# Designing a minibinder against a gamma-butyrobetaine hydroxylase-like protein

The target is a bacterial gamma-butyrobetaine hydroxylase-like N-terminal domain-containing protein.

Target sequence: MNQPVKIIEESEREISIVWQDESESRYSAAYLRRSCPCAGCINEWTGEKLLDDTSISDDLTFNGISVVGRYALNFHFSDGHDSGIFSFDFLRKLRSAS

Starting binder: GRMEIEFLKVFEMESEGFEADVLVYKTNNGYFYQFSVYIGDREVILYVLRTEEELPEEEVKEIGEEIFREAIPEIKKLLQ

Here is the predicted structure of the unmutated complex.
Amino acid sequence: MNQPVKIIEESEREISIVWQDESESRYSAAYLRRSCPCAGCINEWTGEKLLDDTSISDDLTFNGISVVGRYALNFHFSDGHDSGIFSFDFLRKLRSAS
Amino acid sequence: GRMEIEFLKVFEMESEGFEADVLVYKTNNGYFYQFSVYIGDREVILYVLRTEEELPEEEVKEIGEEIFREAIPEIKKLLQ
């Protein structure tokens, strides 16, 4: 189980996560937005990406970050999108693939 | 100011046969205590308390016991 210790907004466009194993992951708002797993962005049956990455500005910022249960974060992005639930396991996988 | 979220601890608890816990985290806006009960593997968040200063562990547990005691009978009725 991937558990964070701290989440830090490094700038309006970037966060880092310090994990329990002391490793760190860094994510831009644009990268997270393009990776959003919600039903509007990913077909939940097929896994097909519905979101067009080019519709997301590289300059996207975070308007808010909320804790969801013990297992996830919700990001409120500057484009108004806030429907994604990013589990810590999902976030950890993004780090390894980036 | 820039946001930070620091996950401080989890108090694992049990009430009336249900697993429960309190997640404690801190942000720029204070301390947060998220009280949850688990039905199977599903987390049901009952309450999120925000304070300016960190509460003593004993006080957090006492608040949790009261919250869980009040909520669980209603959950049992819904599960029948």

All structures and binding outcomes here are computed, and none has been checked by experiment.

1. The first design carries M3→F, A20→S, R42→E and P56→S. Of the original residues, only M3, in the binder's first strand, steadily touches the target, pairing backbones with its E9. Predicted affinity is essentially unchanged, so we keep the starting binder. F3 retains the pairing and adds contact with target E9 and I65, to no evident benefit.

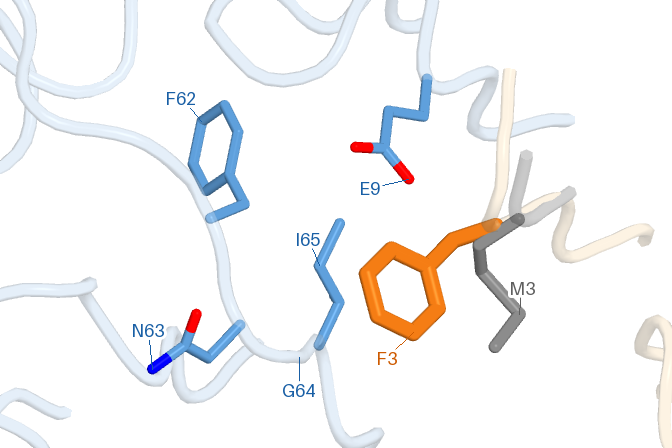
M3→F near target E9 and I65, with the old side chain gray, the new one orange and target residues blue. Each close-up shows one of several predicted models, with close polar atoms joined by dashes; a bond that most other predictions lack is treated as absent in the text.

2. Next come F7→Y, D21→N, L23→D and Q34→V. Binder F7 lies against target P4, V5, I7 and V67, while Q34 hydrogen-bonds to target G69. Binder D21 forms a salt bridge with target R70, and L23 rests against that arginine. Predicted binding is far weaker, and no reliable complex emerges. Losing both charge pairing and packing around R70 may contribute.

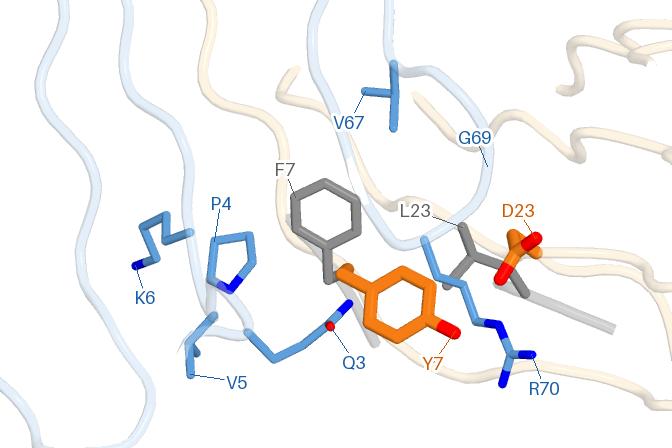
F7→Y and L23→D, with target P4, V5, V67 and R70.

3. This design combines E4→M, E6→G, Y38→H and E43→T. Binder E4 and E6 touch target I8 and K6, respectively; Y38 grazes target R70, and E43 hydrogen-bonds to that arginine's backbone. Predicted affinity falls. M4 pairs with target I7, and binder R2 replaces M3 opposite target E9, but G6 and T43 make little contact. Those losses, or glycine's flexibility within a strand, could explain the fall.

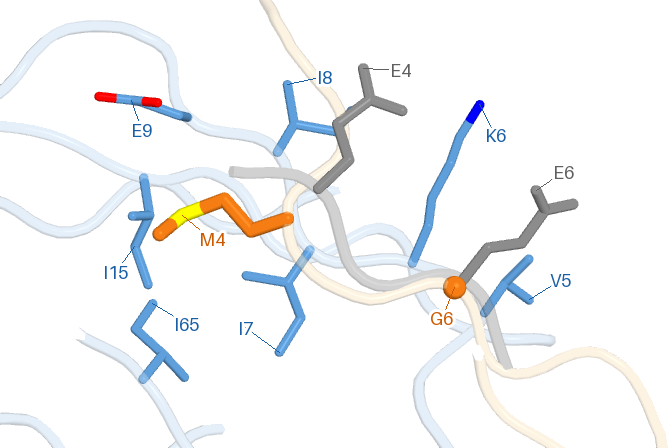
E4→M and E6→G along target K6, I7, I8 and E9.

4. Now consider R2→Y, E4→F, I5→M and F7→D, all in the first strand. Binder R2 and E4 lie along target I8 to S11, while I5 and F7 share a hydrophobic patch around target I7 and V67. The set is predicted to destabilize the complex greatly, leaving no dependable contacts to inspect. Putting aspartate's charge on that patch is a plausible cause, though it is not tested alone.

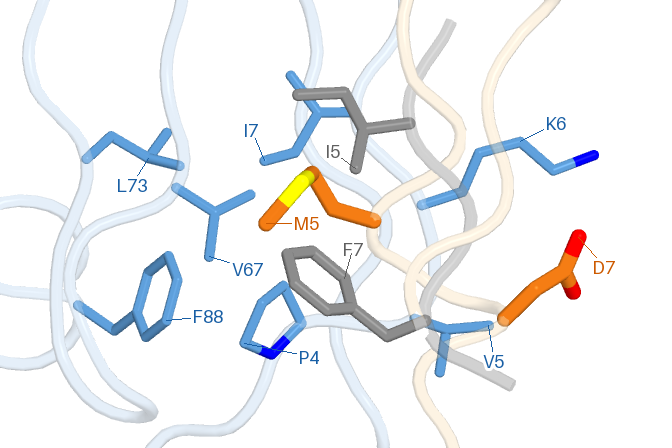
I5→M and F7→D, overlaid on the earlier design's pose, with target P4, I7 and V67.

5. The substitutions here are R2→M, I5→F, D21→N and I45→K. Binder R2 contacts target E9 to S11, and I5 sits among target I7, I65 and V67. Binder D21 pairs with target R70, and I45 brushes target G69. Predicted affinity falls sharply, and the binder's placement becomes uncertain. Crowding by phenylalanine and removal of the salt bridge are both possible reasons.

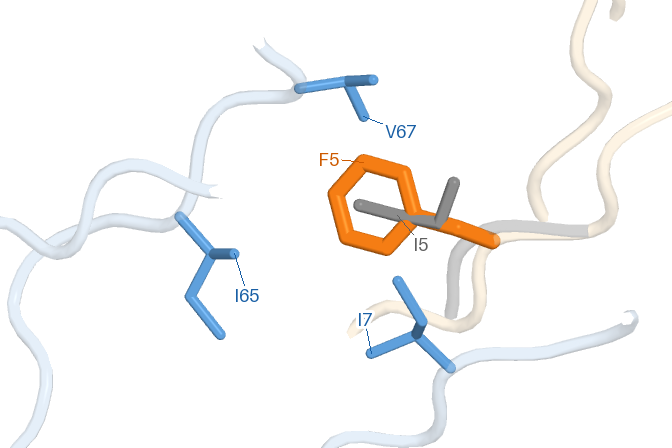
I5→F among target I7, I65 and V67.

6. E43→K changes a fourth-strand glutamate that rests on target G69 and hydrogen-bonds to the backbone of target R70. By itself, it is predicted to be very harmful, and no bound arrangement can be trusted. Lysine cannot accept a hydrogen bond as glutamate does, and the nearby arginine probably repels its positive charge.

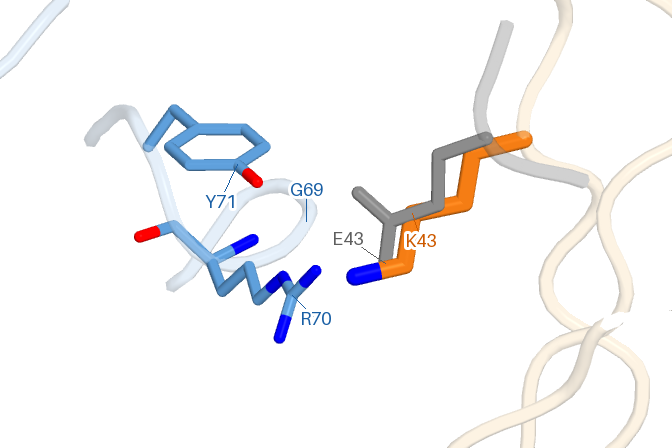
E43→K beside target G69, R70 and Y71.

7. A20→S alters a second-strand residue with no lasting target contact. It is predicted to be harmless but brings no gain, so the starting binder remains the best design so far. Binder M3 picks up contact with target E9, while the serine stays off the interface, which likely explains the tolerance.

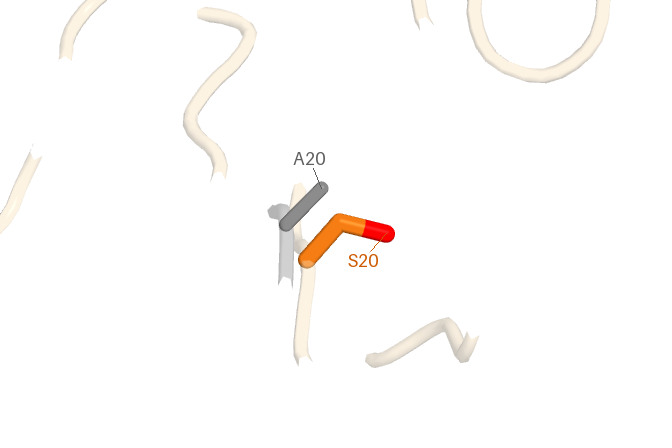
A20→S, with no target residue near enough to draw.

8. We turn to M3→R, E6→Y, F7→Y and E43→N, whose original residues meet the target's E9, K6, hydrophobic patch and G69–R70 loop, respectively. Predicted binding is weaker. R3 gains a salt bridge to target E9 and Y7 reaches target F88, but binder positions 43 and 34 lose their hydrogen bonds to the loop. That loss seems to outweigh the additions.

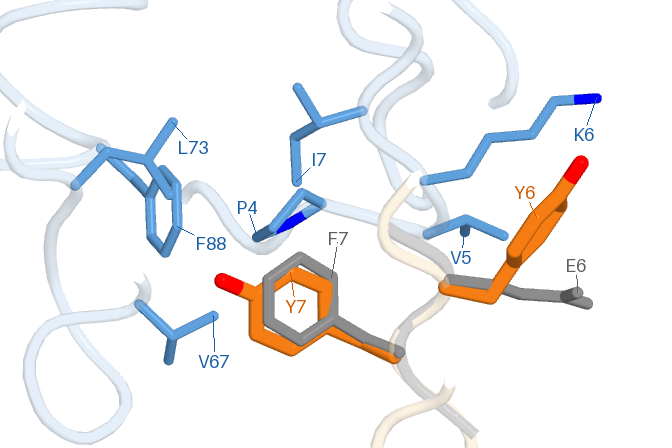
F7→Y and E6→Y, with target P4, K6, V67 and F88.

9. Take R2→H, I5→L, Y25→I and Q34→S together. Binder R2 hydrogen-bonds to target E10 and Q34 to target G69, while I5 and Y25 both touch target V67. The combination is expected to reduce affinity. I25 still reaches V67, but L5 keeps only target I7, H2 merely skims target E9, and S34 loses its hold. The shorter side chains at 2 and 34 may lack the necessary reach.

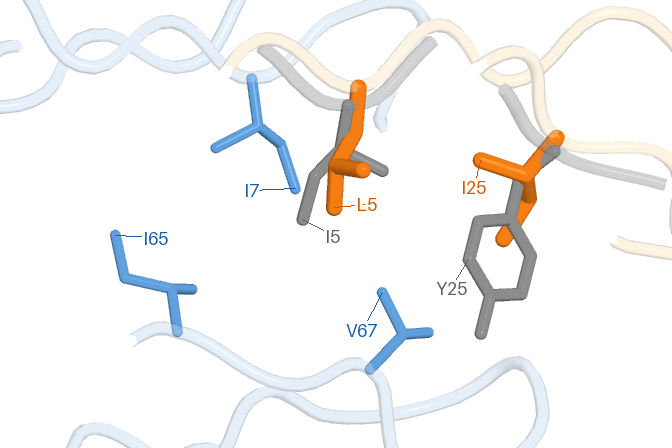
I5→L and Y25→I near target I7, I65 and V67.

10. This design carries E4→H, I5→A, D21→L and L23→A. Binder E4 touches target I8, I5 covers the hydrophobic patch, and D21 and L23 engage target R70. Predicted binding is much weaker, with no credible docked structure. The alanines probably strip away packing, and leucine cannot replace a salt bridge.

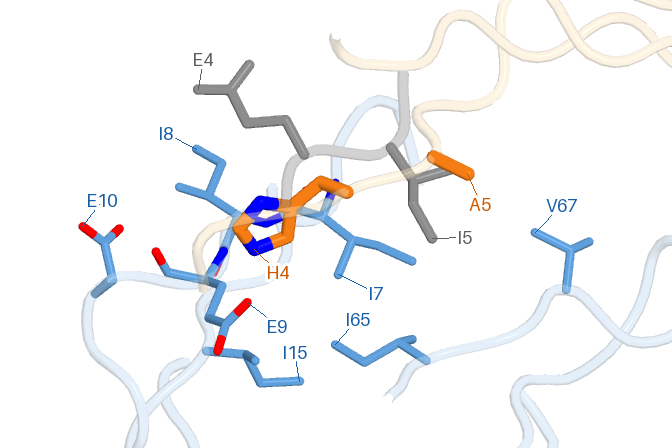
I5→A and E4→H, overlaid on the earlier design's pose, with target I7, I8, I65 and V67.

11. M3→L revisits the binder residue whose backbone pairs with target E9. Predicted affinity holds about level, and the substitution is not kept. Leucine preserves the pairing and touches target I65. In this arrangement, the backbone at position 3 appears to matter more than the side chain.

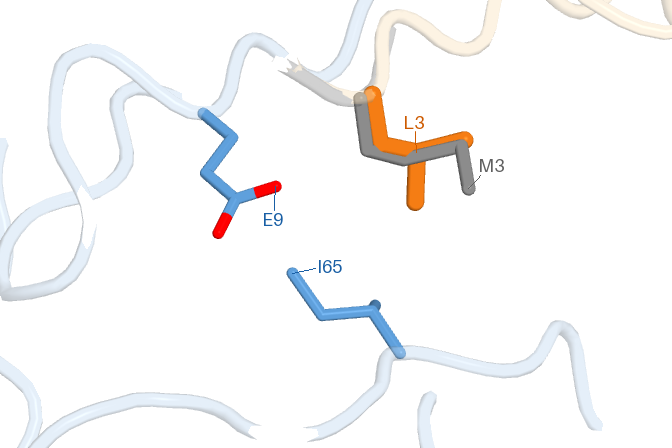
M3→L with target E9 and I65.

12. V10→L, L23→D, Q34→M and E43→N all replace binder residues that contact the target's G69–R70 loop. Together they are predicted to destabilize the complex. Target R70 gains a salt bridge from D23 and a hydrogen bond from binder Y38, yet L10 hardly reaches it, and neither M34 nor N43 bonds to the loop's backbone. Extra polar contacts with the arginine apparently do not compensate.

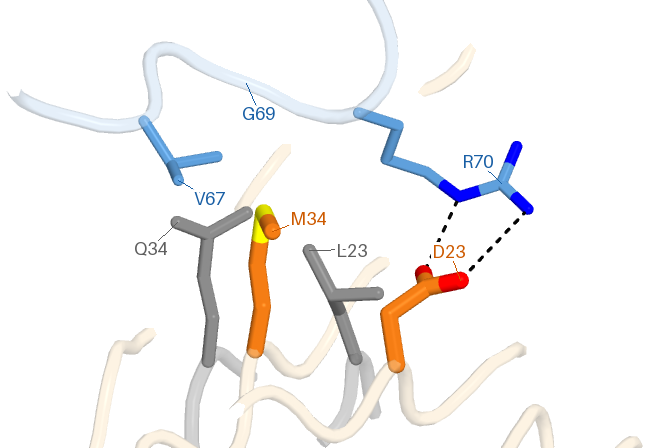
Q34→M and L23→D facing target V67, G69 and R70.

13. Next are R2→T, M3→F, E6→I and Q34→L. The original first-strand residues contact target K6 and E9 to S11, and Q34 hydrogen-bonds to target G69. Predicted affinity falls. T2 makes scant contact, L34 cannot supply the hydrogen bond, and binder V10 and E43 let go of the loop, although Y38 bonds to target R70. A looser hold on the loop may again be responsible.

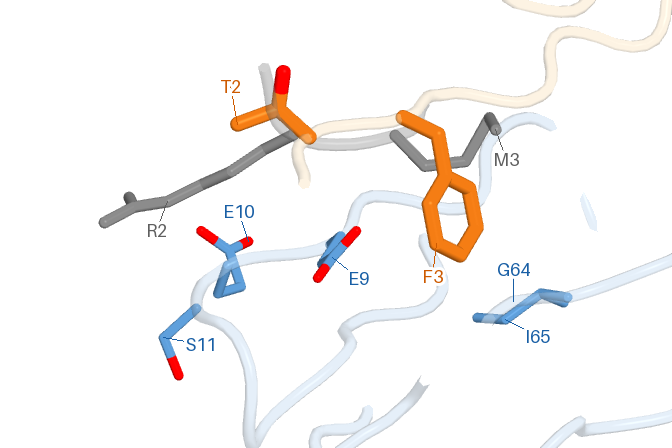
M3→F and R2→T near target E9, E10, S11 and I65.

14. Still working from the starting binder, we have I5→L, V10→I, L23→F and Y38→L. Binder I5 touches target I7, I65 and V67; the others meet target R70, Y38 only faintly. The set is predicted to be harmful. L5 loses I65, and I10 and L38 draw back from R70, while binder F23, M3 and F7 gain packing. These mixed changes give no clear explanation.

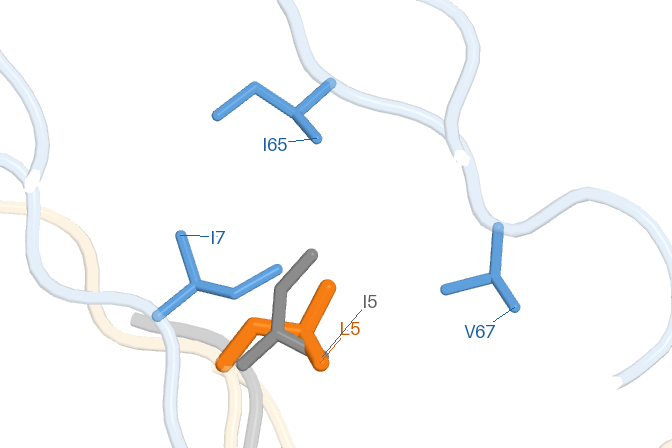
I5→L beside target I7, I65 and V67.

15. Now come G1→S, E4→L, I45→V and E58→S. Binder E4 rests on target I8 and I45 grazes target G69, while G1 and E58 have no steady partner. Predicted affinity rises, making this the best design so far, and all four substitutions carry forward. S1 touches target E10, and L4 lies along target I7 to E9, pairing backbones with I7. Binder R2 takes over the pairing with E9 and adds a salt bridge to it, while M3 replaces E6 against target K6. A hydrophobic residue at position 4 may encourage this realignment. However, a similar shift accompanies E4→M in design 3, where predicted binding is weaker, so the shift alone is no guarantee.

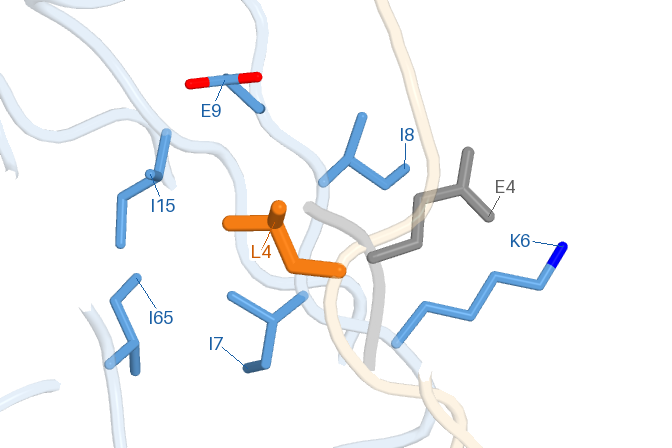
E4→L alongside target I7, I8 and E9.

16. On this new background, M3→L replaces a methionine that now leans against target K6. The substitution is expected to enhance affinity, and it is kept. Leucine touches the same lysine, so the contacts do not explain the gain. The contrast with design 11 suggests that its value depends on the realigned strand.

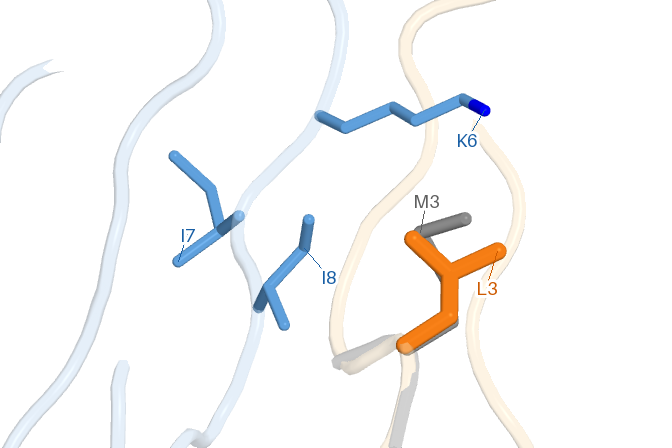
M3→L next to target K6, I7 and I8.

Design 16 is the best overall, combining G1→S, M3→L, E4→L, I45→V and E58→S. Its interface is modelled with confidence, and its predicted binding is far stronger than the starting binder's.

Final sequence: SRLLIEFLKVFEMESEGFEADVLVYKTNNGYFYQFSVYIGDREVVLYVLRTEEELPESEVKEIGEEIFREAIPEIKKLLQ

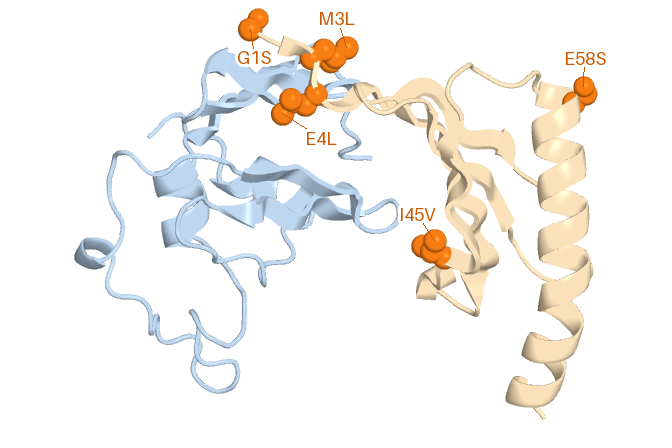
The final complex, with the target pale blue, the binder pale orange and side chains that differ from the start as orange spheres.

So what does this target want? The predictions favor a first strand that pairs backbones with target V5, I7 and E9. Along that strand, they favor arginine at position 2 to meet E9's charge, leucines together at 3 and 4, and isoleucine at 5 and phenylalanine at 7 on the hydrophobic patch, flanked by binder Y25.

At the target's G69–R70 loop, they favor keeping binder Q34 and E43 for hydrogen bonds to the backbone, acidic D21 for the salt bridge, and nonpolar V10 and L23 against the arginine.

The clearest thing to avoid is lysine at binder position 43. Every design altering position 2, 5, 7, 21, 23 or 34 also has weaker predicted binding, although those substitutions always come in groups. Above all, the predictions disfavor trading the hydrogen bonds to the loop's backbone for new contacts elsewhere.